Q: The target is 30S ribosomal protein S8 from the DPANN group.

Target sequence: MDTLANSLNSLKIAEKMKKKNTAIKPASKLLGAVLNIFKEEGYIQGFDAKPESNEYVVSLKGSINECGAIKPRFAVKKDAWERYELRYLPAREIGTLVVATSQGLMPHEKAKEKGLGGRLICFIY

Starting nanobody, numbered sequentially: QVQLQESGGGLVQPGGSLRLSCAASGDTFSIGIMGWYRQSPGKQRELVATINTLGFKFHVYSVKGRFTISRENAKNAWYLQMNSLKPEDTGVYYCHAVLWSLGESWGQGTQVTVSS

Modelled complex:
């Protein structure tokens, strides 16, 4: 069972239904880090934790075309990011791969700037 | 080496429809992203729509809801269905491929004119 994949699918569906917000569960550290990156990259307005129901409530703004988990979590060398952009994003400079690096979870463009490789987690555009 | 050939352009009245086709030949398995670009008179070539090998599509805001990119793998062909055409859609439409090698290939273009 891939809970990140289910959570991101729920987020995508809520955006397609033009909801203002949606609850996504279970709340995990990984999902929270992903949502923070989505916020910083401009895809969501924000999110709030609801510990009593083990969920995040995500505030949407209509900026998501697609998102989803990447399986398997391929390891990507520091000089190979462009091939995975071609694979998972619709065009160069459109969208974000969220990647796990030795310095934490970050957008792939930040990993490129820092000269880091990492593992693919999810995509959004 | 990938060769791209567009077809389907022409003159159409506002509100009309056209379907552009792009036939790919050569090493078509090397194609990672296919796109349509257009160049209006006096302007730079601009992106219209893309589709990748996973079927993920992107359409620019000005055509979203009116244009649809699609592909037919059996024919090595890509399409741009253009509905509700407006005079500002006038231009030369180019098929574009980004290869897994990160190289690019372009078609020669097909003219679309939307005029009453």
């Amino acid at each position: 069972m891939d809970t990140l994949a289910n959570s991101l699918n729920s987020l995508k569906i809520a955006e397609k239904m033009k909801k203002k917000n949606t609850a996504i569960k279970p709340a995990s550290k990984l999902l929270g880090a992903v949502l923070n990156i989505f916020k910083e990259e401009g895809y969501i307005q924000g999110f709030d934790a609801k510990p009593e129901s083990n969920e995040y409530v995500v505030s949407l703004k209509g900026s998501i075309n697609e998102c989803g988990a990447i399986k398997p979590r391929f390891a990507v060398k520091k000089d190979a990011w462009e091939r995975y952009e071609l694979r998972y994003l619709p065009a160069r400079e459109i969208g974000t791969l969220v990647v796990a690096t030795s310095q934490g979870l970050m957008p792939h463009e930040k990993a490129k700037e820092k000269g880091l490789g990492g593992r693919l987690i999810c995509f959004i555009y | 080496q990938v060769q791209l050939q567009e077809s389907g352009g022409g003159l159409v009245q506002p509100g009309g429809s056209l379907r552009l086709s792009c036939a790919a030949s050569g090493d078509t398995f090397s194609i990672g992203i296919m796109g349509w670009y257009r160049q209006s008179p006096g302007k730079q070539r601009e992106l219209v729509a893309t589709i990748n090998t996973l079927g993920f599509k992107f359409h620019v805001y000005s055509v979203k809801g009116r244009f649809t990119i699609s592909r037919e793998n059996a024919k090595n062909a890509w399409y741009l269905q253009m509905n509700s055409l407006k005079p500002e859609d006038t231009g030369v439409y180019y098929c574009h491929a980004v290869l897994w090698s990160l190289g690019e290939s372009w078609g020669q273009g097909t003219q679309v004119t939307v005029s009453s």

Everything said here about binding comes from computed structures, not measurements.

Are the binder swaps T50→I and F56→L, both in CDR2, likely to hurt the interaction?

A: No, they are predicted to help, and this design becomes the parent. T50 hydrogen-bonds to the backbone of target P90, whereas I50 rests against P90 and I94. Position 56 moves from target F123 and Y125 to Y88, L89 and P90. The pose shifts: binder N52 now bonds to P90's backbone, H59's backbone bonds to N65, and Y61 meets G62, while I33 loses L86 and P90, and V98 loses L86. Aliphatic side chains may suit this largely nonpolar patch, though neither swap earns the credit alone.

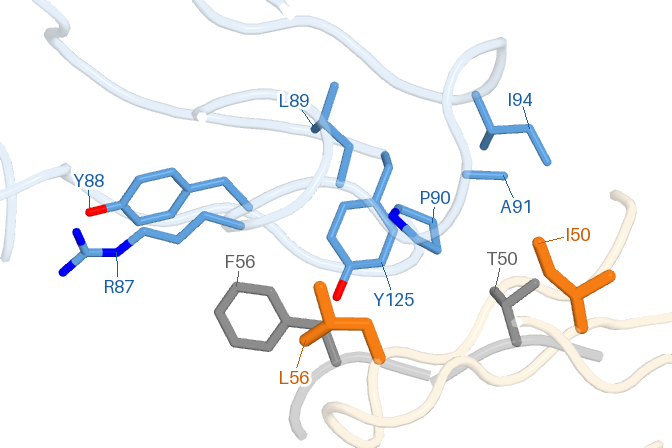
T50→I and F56→L near target Y88, P90 and I94, with old side chains gray, new ones orange and target residues blue. Dashes in these pictures mark polar contacts in a single prediction; a bond that most other predictions lack is treated as absent in the text.

Q: Would L54→E with F58→Y, also in CDR2, bind weaker than the parent, or stronger?

A: Much weaker, by prediction, with no reliable placement on the target. In the parent, L54 lies against target R87, and F58 against N65, P90, I94 and Y125. Glutamate beside arginine looks attractive, but the leucine may supply a nonpolar contact with arginine's long stem.

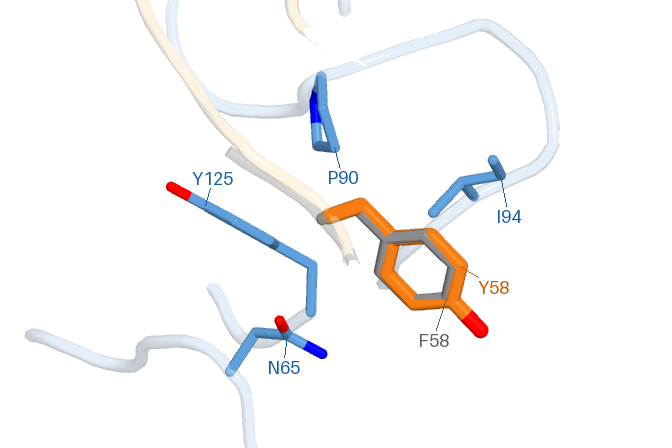
F58→Y beside target N65, P90, I94 and Y125.

Q: Verdict on I50→T with F58→H?

A: Predicted to be very detrimental. The binding mode becomes uncertain. Both parent residues cover target P90 and I94, so making both more polar plausibly weakens a shared hydrophobic cluster.

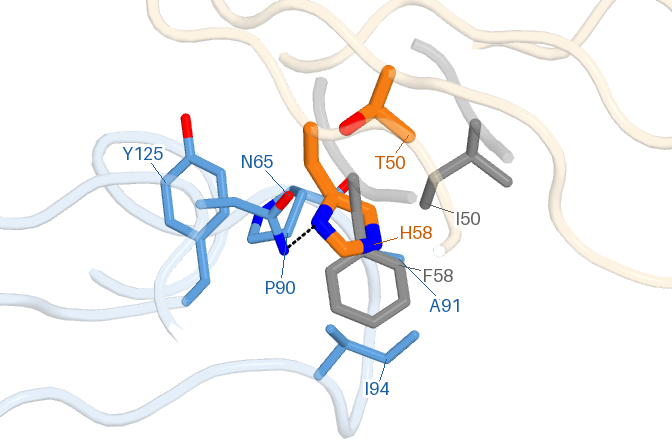
I50→T and F58→H around target P90, I94 and Y125.

Q: Is L54→D with L56→S likely to hurt?

A: Yes, badly: the predictions find no dependable fit. The parent's leucines lie along target R87 to P90, and short polar side chains probably cannot cover that stretch as well.

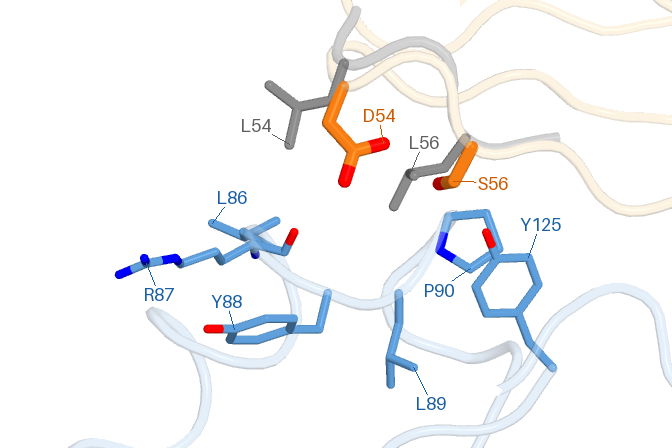
L54→D and L56→S near target R87 to P90, with the variant laid onto the parent's pose.

Q: Weaker or stronger with I50→W and L54→Q?

A: Far weaker is the expectation, and the pose is unresolved. Tryptophan may be too bulky for I50's place against target P90 and I94, while glutamine puts an amide where leucine meets R87.

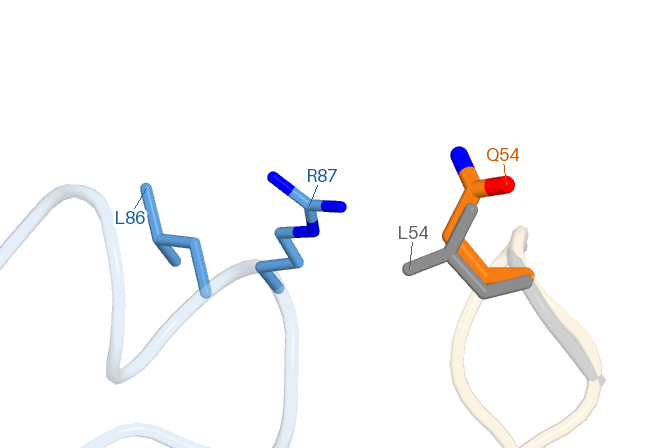
L54→Q near target L86 and R87, with the variant laid onto the parent's pose.

Q: Verdict on I50→M with F58→Y?

A: Strongly detrimental in the predictions, with no trustworthy pose. Both look conservative, but methionine is longer and more flexible, and tyrosine adds a hydroxyl. The site around target P90 and I94 may be sensitive to shape as well as polarity.

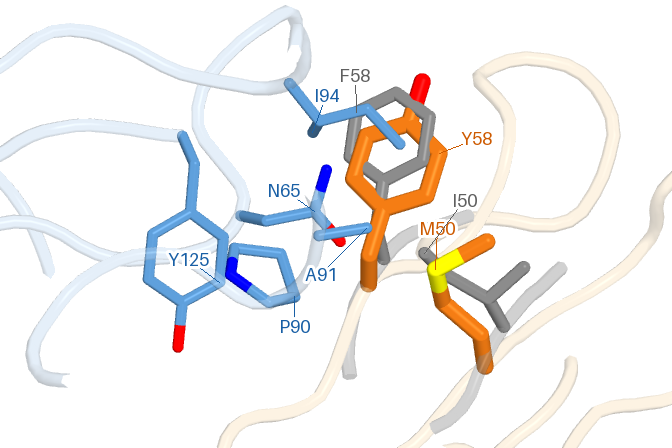
I50→M and F58→Y around target P90, I94 and Y125.

Q: Would I33→F in CDR1, together with L56→Y, hurt?

A: Yes, a large loss is predicted, and the binder finds no settled position. In the parent, I33 touches target A91, and L56 fits against Y88, L89 and P90. Either new ring could disturb that fit.

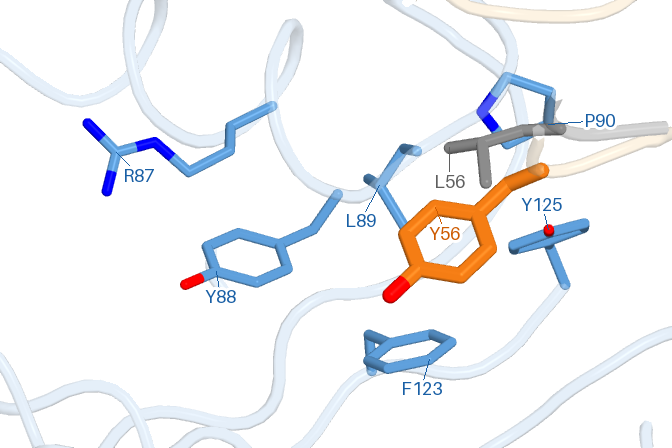
L56→Y near target Y88, L89, P90 and Y125.

Q: Does L56→I with neighboring K57→Q bind weaker or stronger?

A: Much weaker, as modelled, with an uncertain pose. K57 only grazes target N65 and Y125, so its contacts explain little. Isoleucine branches closer to the backbone than leucine and may sit poorly against Y88 to P90, though the lost charge could also matter.

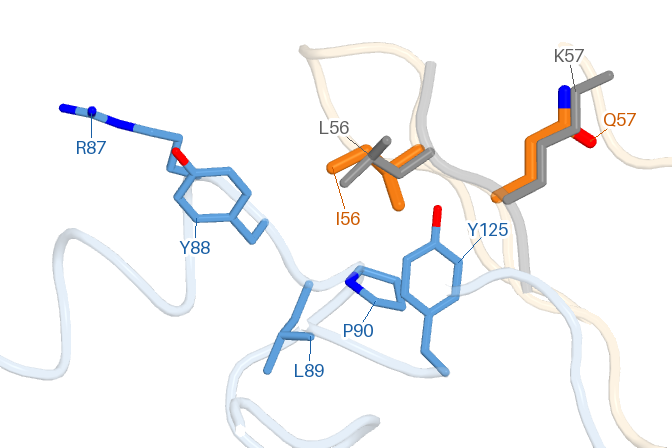
L56→I and K57→Q near target Y88, P90 and Y125.

Q: Verdict on I33→Y with I50→V?

A: Beneficial, by prediction, and this becomes the new parent. Y33 keeps target A91 and also reaches R92, whose side chain can lie well against an aromatic ring. The smaller V50 keeps I94 and trades P90 for A91. Binder N52 gains a hydrogen bond to L89's backbone, while in CDR3, W100 gains contact with L86 and L102 with R92. The larger and smaller residues may complement each other, but their effects cannot be separated.

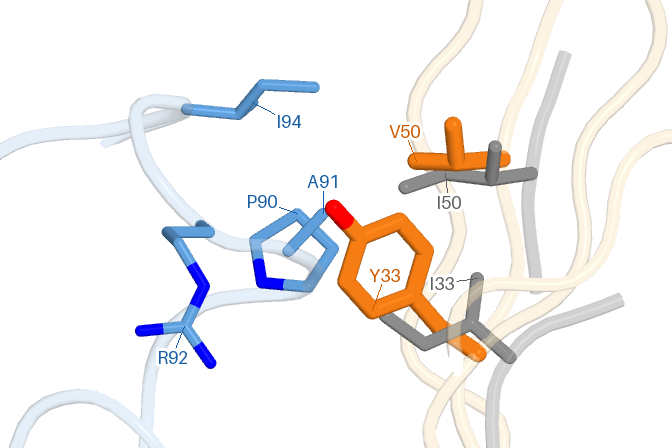
I33→Y and I50→V beside target P90, A91, R92 and I94.

Q: Is L54→N with F58→Y likely to hurt this parent?

A: Yes, it is predicted to bind worse. N54 gives up target R87 for a hydrogen bond to L86's backbone, while Y58 keeps the same neighbors as F58. Binder Y33 gains L86, and N52 bonds to L86's backbone but loses its bond to P90. The new contacts apparently do not repay those lost.

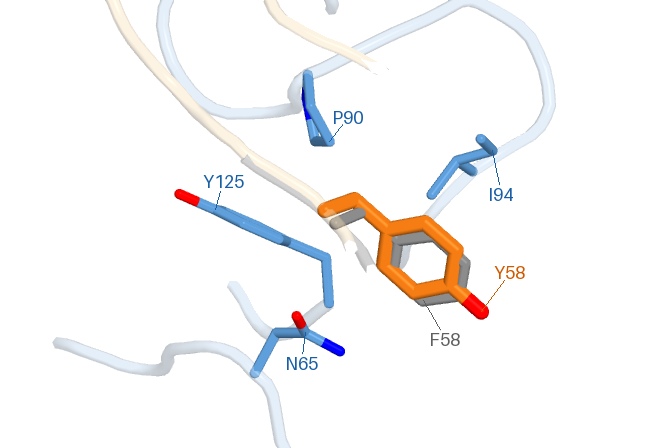
F58→Y beside target N65, P90, I94 and Y125.

Q: Weaker or stronger with G32→A and M34→L in CDR1?

A: Probably neither; the predictions are roughly equal, and the parent stays. Neither position touches the target consistently before or after, which may explain the tolerance.

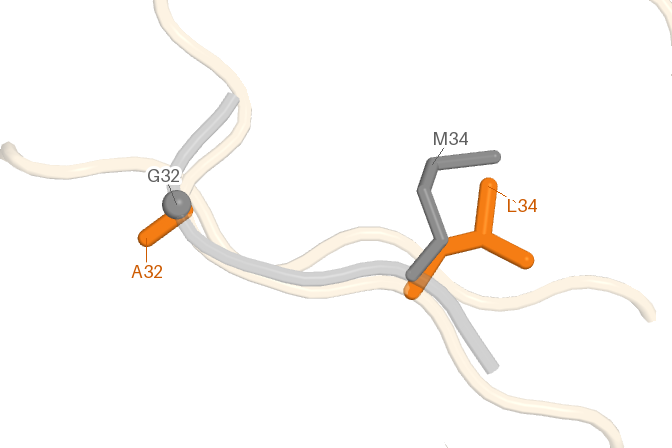
G32→A and M34→L, with no target residue close enough to draw.

Q: Verdict on V50→L with L54→Y?

A: Predicted to be highly detrimental. L50 still meets target A91 and I94, but Y54 only brushes L86 and R87, where leucine sits firmly against R87. That looser contact may be the cost, or leucine may crowd position 50.

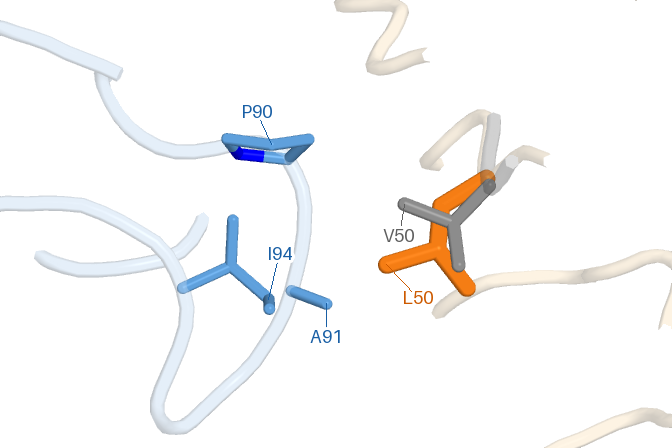
V50→L beside target P90, A91 and I94.

Q: Would Y33→E with L56→I hurt?

A: Yes, severely in the predictions, which yield no convincing pose. Glutamate could in principle pair with target R92, but it removes the ring covering A91 and R92. Isoleucine again changes the shape presented to Y88, L89 and P90.

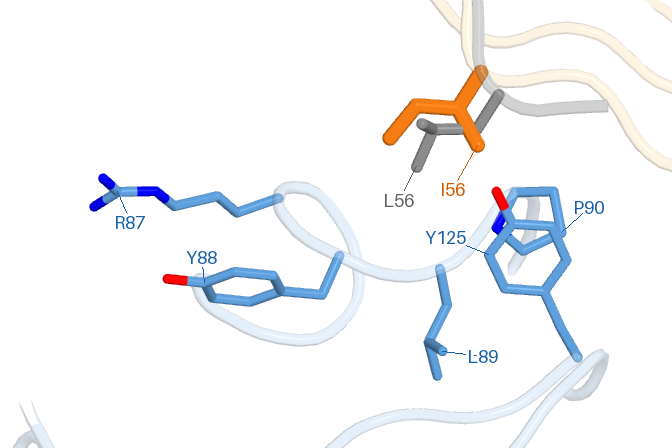
L56→I near target Y88, L89 and P90.

Q: Does L56→N with F58→H come out weaker or stronger?

A: Far weaker is predicted, without a well-defined complex. Both parent residues touch target P90. The replacements are similar in size but polar, which suggests that filling the space is not enough.

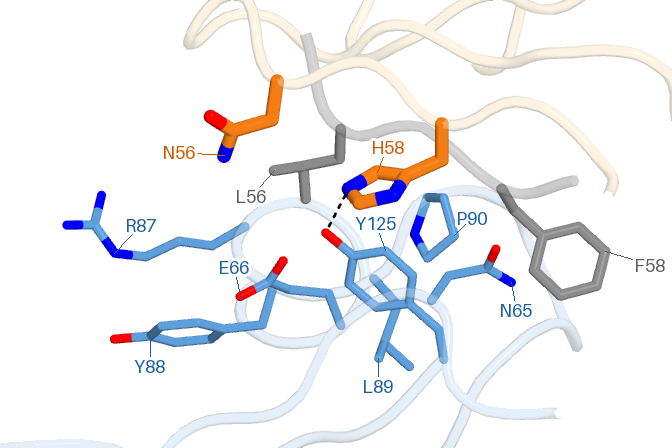
L56→N and F58→H near target N65, Y88, P90 and Y125.

Q: Verdict on L56→F with F58→Y?

A: Very detrimental, as computed. F56 touches target Y88 and P90 but exchanges L89 for Y125, and Y58 keeps its neighbors. Binder V50 loses A91 and L54 loses R87, so the added bulk may nudge CDR2 out of place.

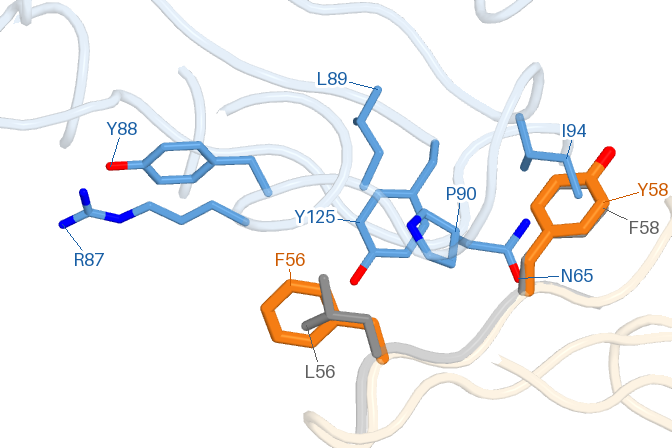
L56→F and F58→Y near target Y88, L89, P90 and Y125.

Q: Is Y33→I with L56→N likely to hurt?

A: Yes, a steep drop is expected, and the placement becomes unreliable. Isoleucine at 33 reaches only target A91 in the earlier parent, so the R92 contact is probably forfeited. Asparagine also sets a polar group against Y88, L89 and P90.

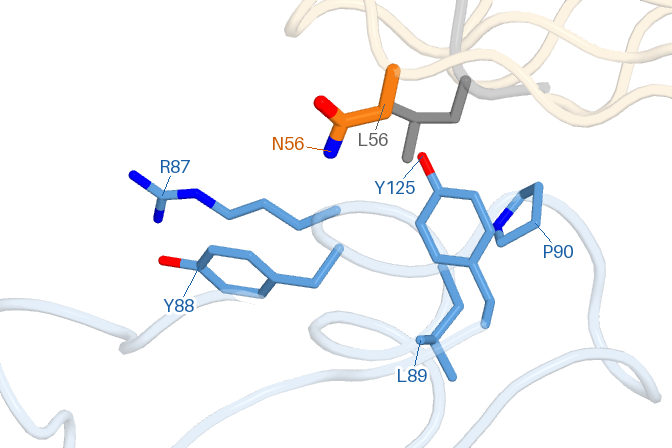
L56→N near target Y88, L89 and P90.

Q: Which design is best overall?

A: The one carrying I33→Y, T50→V and F56→L relative to the start. It is predicted to bind far better than the starting nanobody, with moderate confidence in the modelled interface.

Final sequence: QVQLQESGGGLVQPGGSLRLSCAASGDTFSIGYMGWYRQSPGKQRELVAVINTLGLKFHVYSVKGRFTISRENAKNAWYLQMNSLKPEDTGVYYCHAVLWSLGESWGQGTQVTVSS

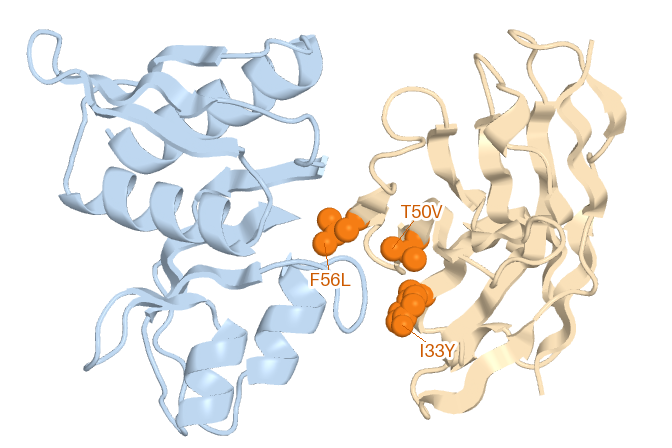
The final complex, with the target pale blue, the binder pale orange and side chains that differ from the start as orange spheres.

Q: What does this target want from a binder?

A: The predictions favor a close, mostly nonpolar fit along the target's L86 to I94 stretch. On the binder, that means tyrosine at 33 over A91 and R92, a compact branched residue at 50 against A91 and I94, leucines at 54 and 56 along R87 to P90, and phenylalanine at 58 against N65, P90, I94 and Y125. CDR3 adds W100 on L86 and L102 on R92.

Polar contacts complete the modelled interface. Binder N52 bonds to the backbone of L89 and P90, and H59's backbone bonds to N65. In the framework, Y61 touches G62, while K64 forms a salt bridge with E15 and bonds to the backbone of G62 and I64.

The predictions disfavor polar or charged replacements at 50, 54, 56 and 58, larger residues at 50, and rings at 54 or 56. Even designs with near matches, such as isoleucine at 56 or tyrosine at 58, fare worse, and acidic residues placed near R87 or R92 bring no predicted gain. Because every swap comes paired with another, these preferences are inferences about each position.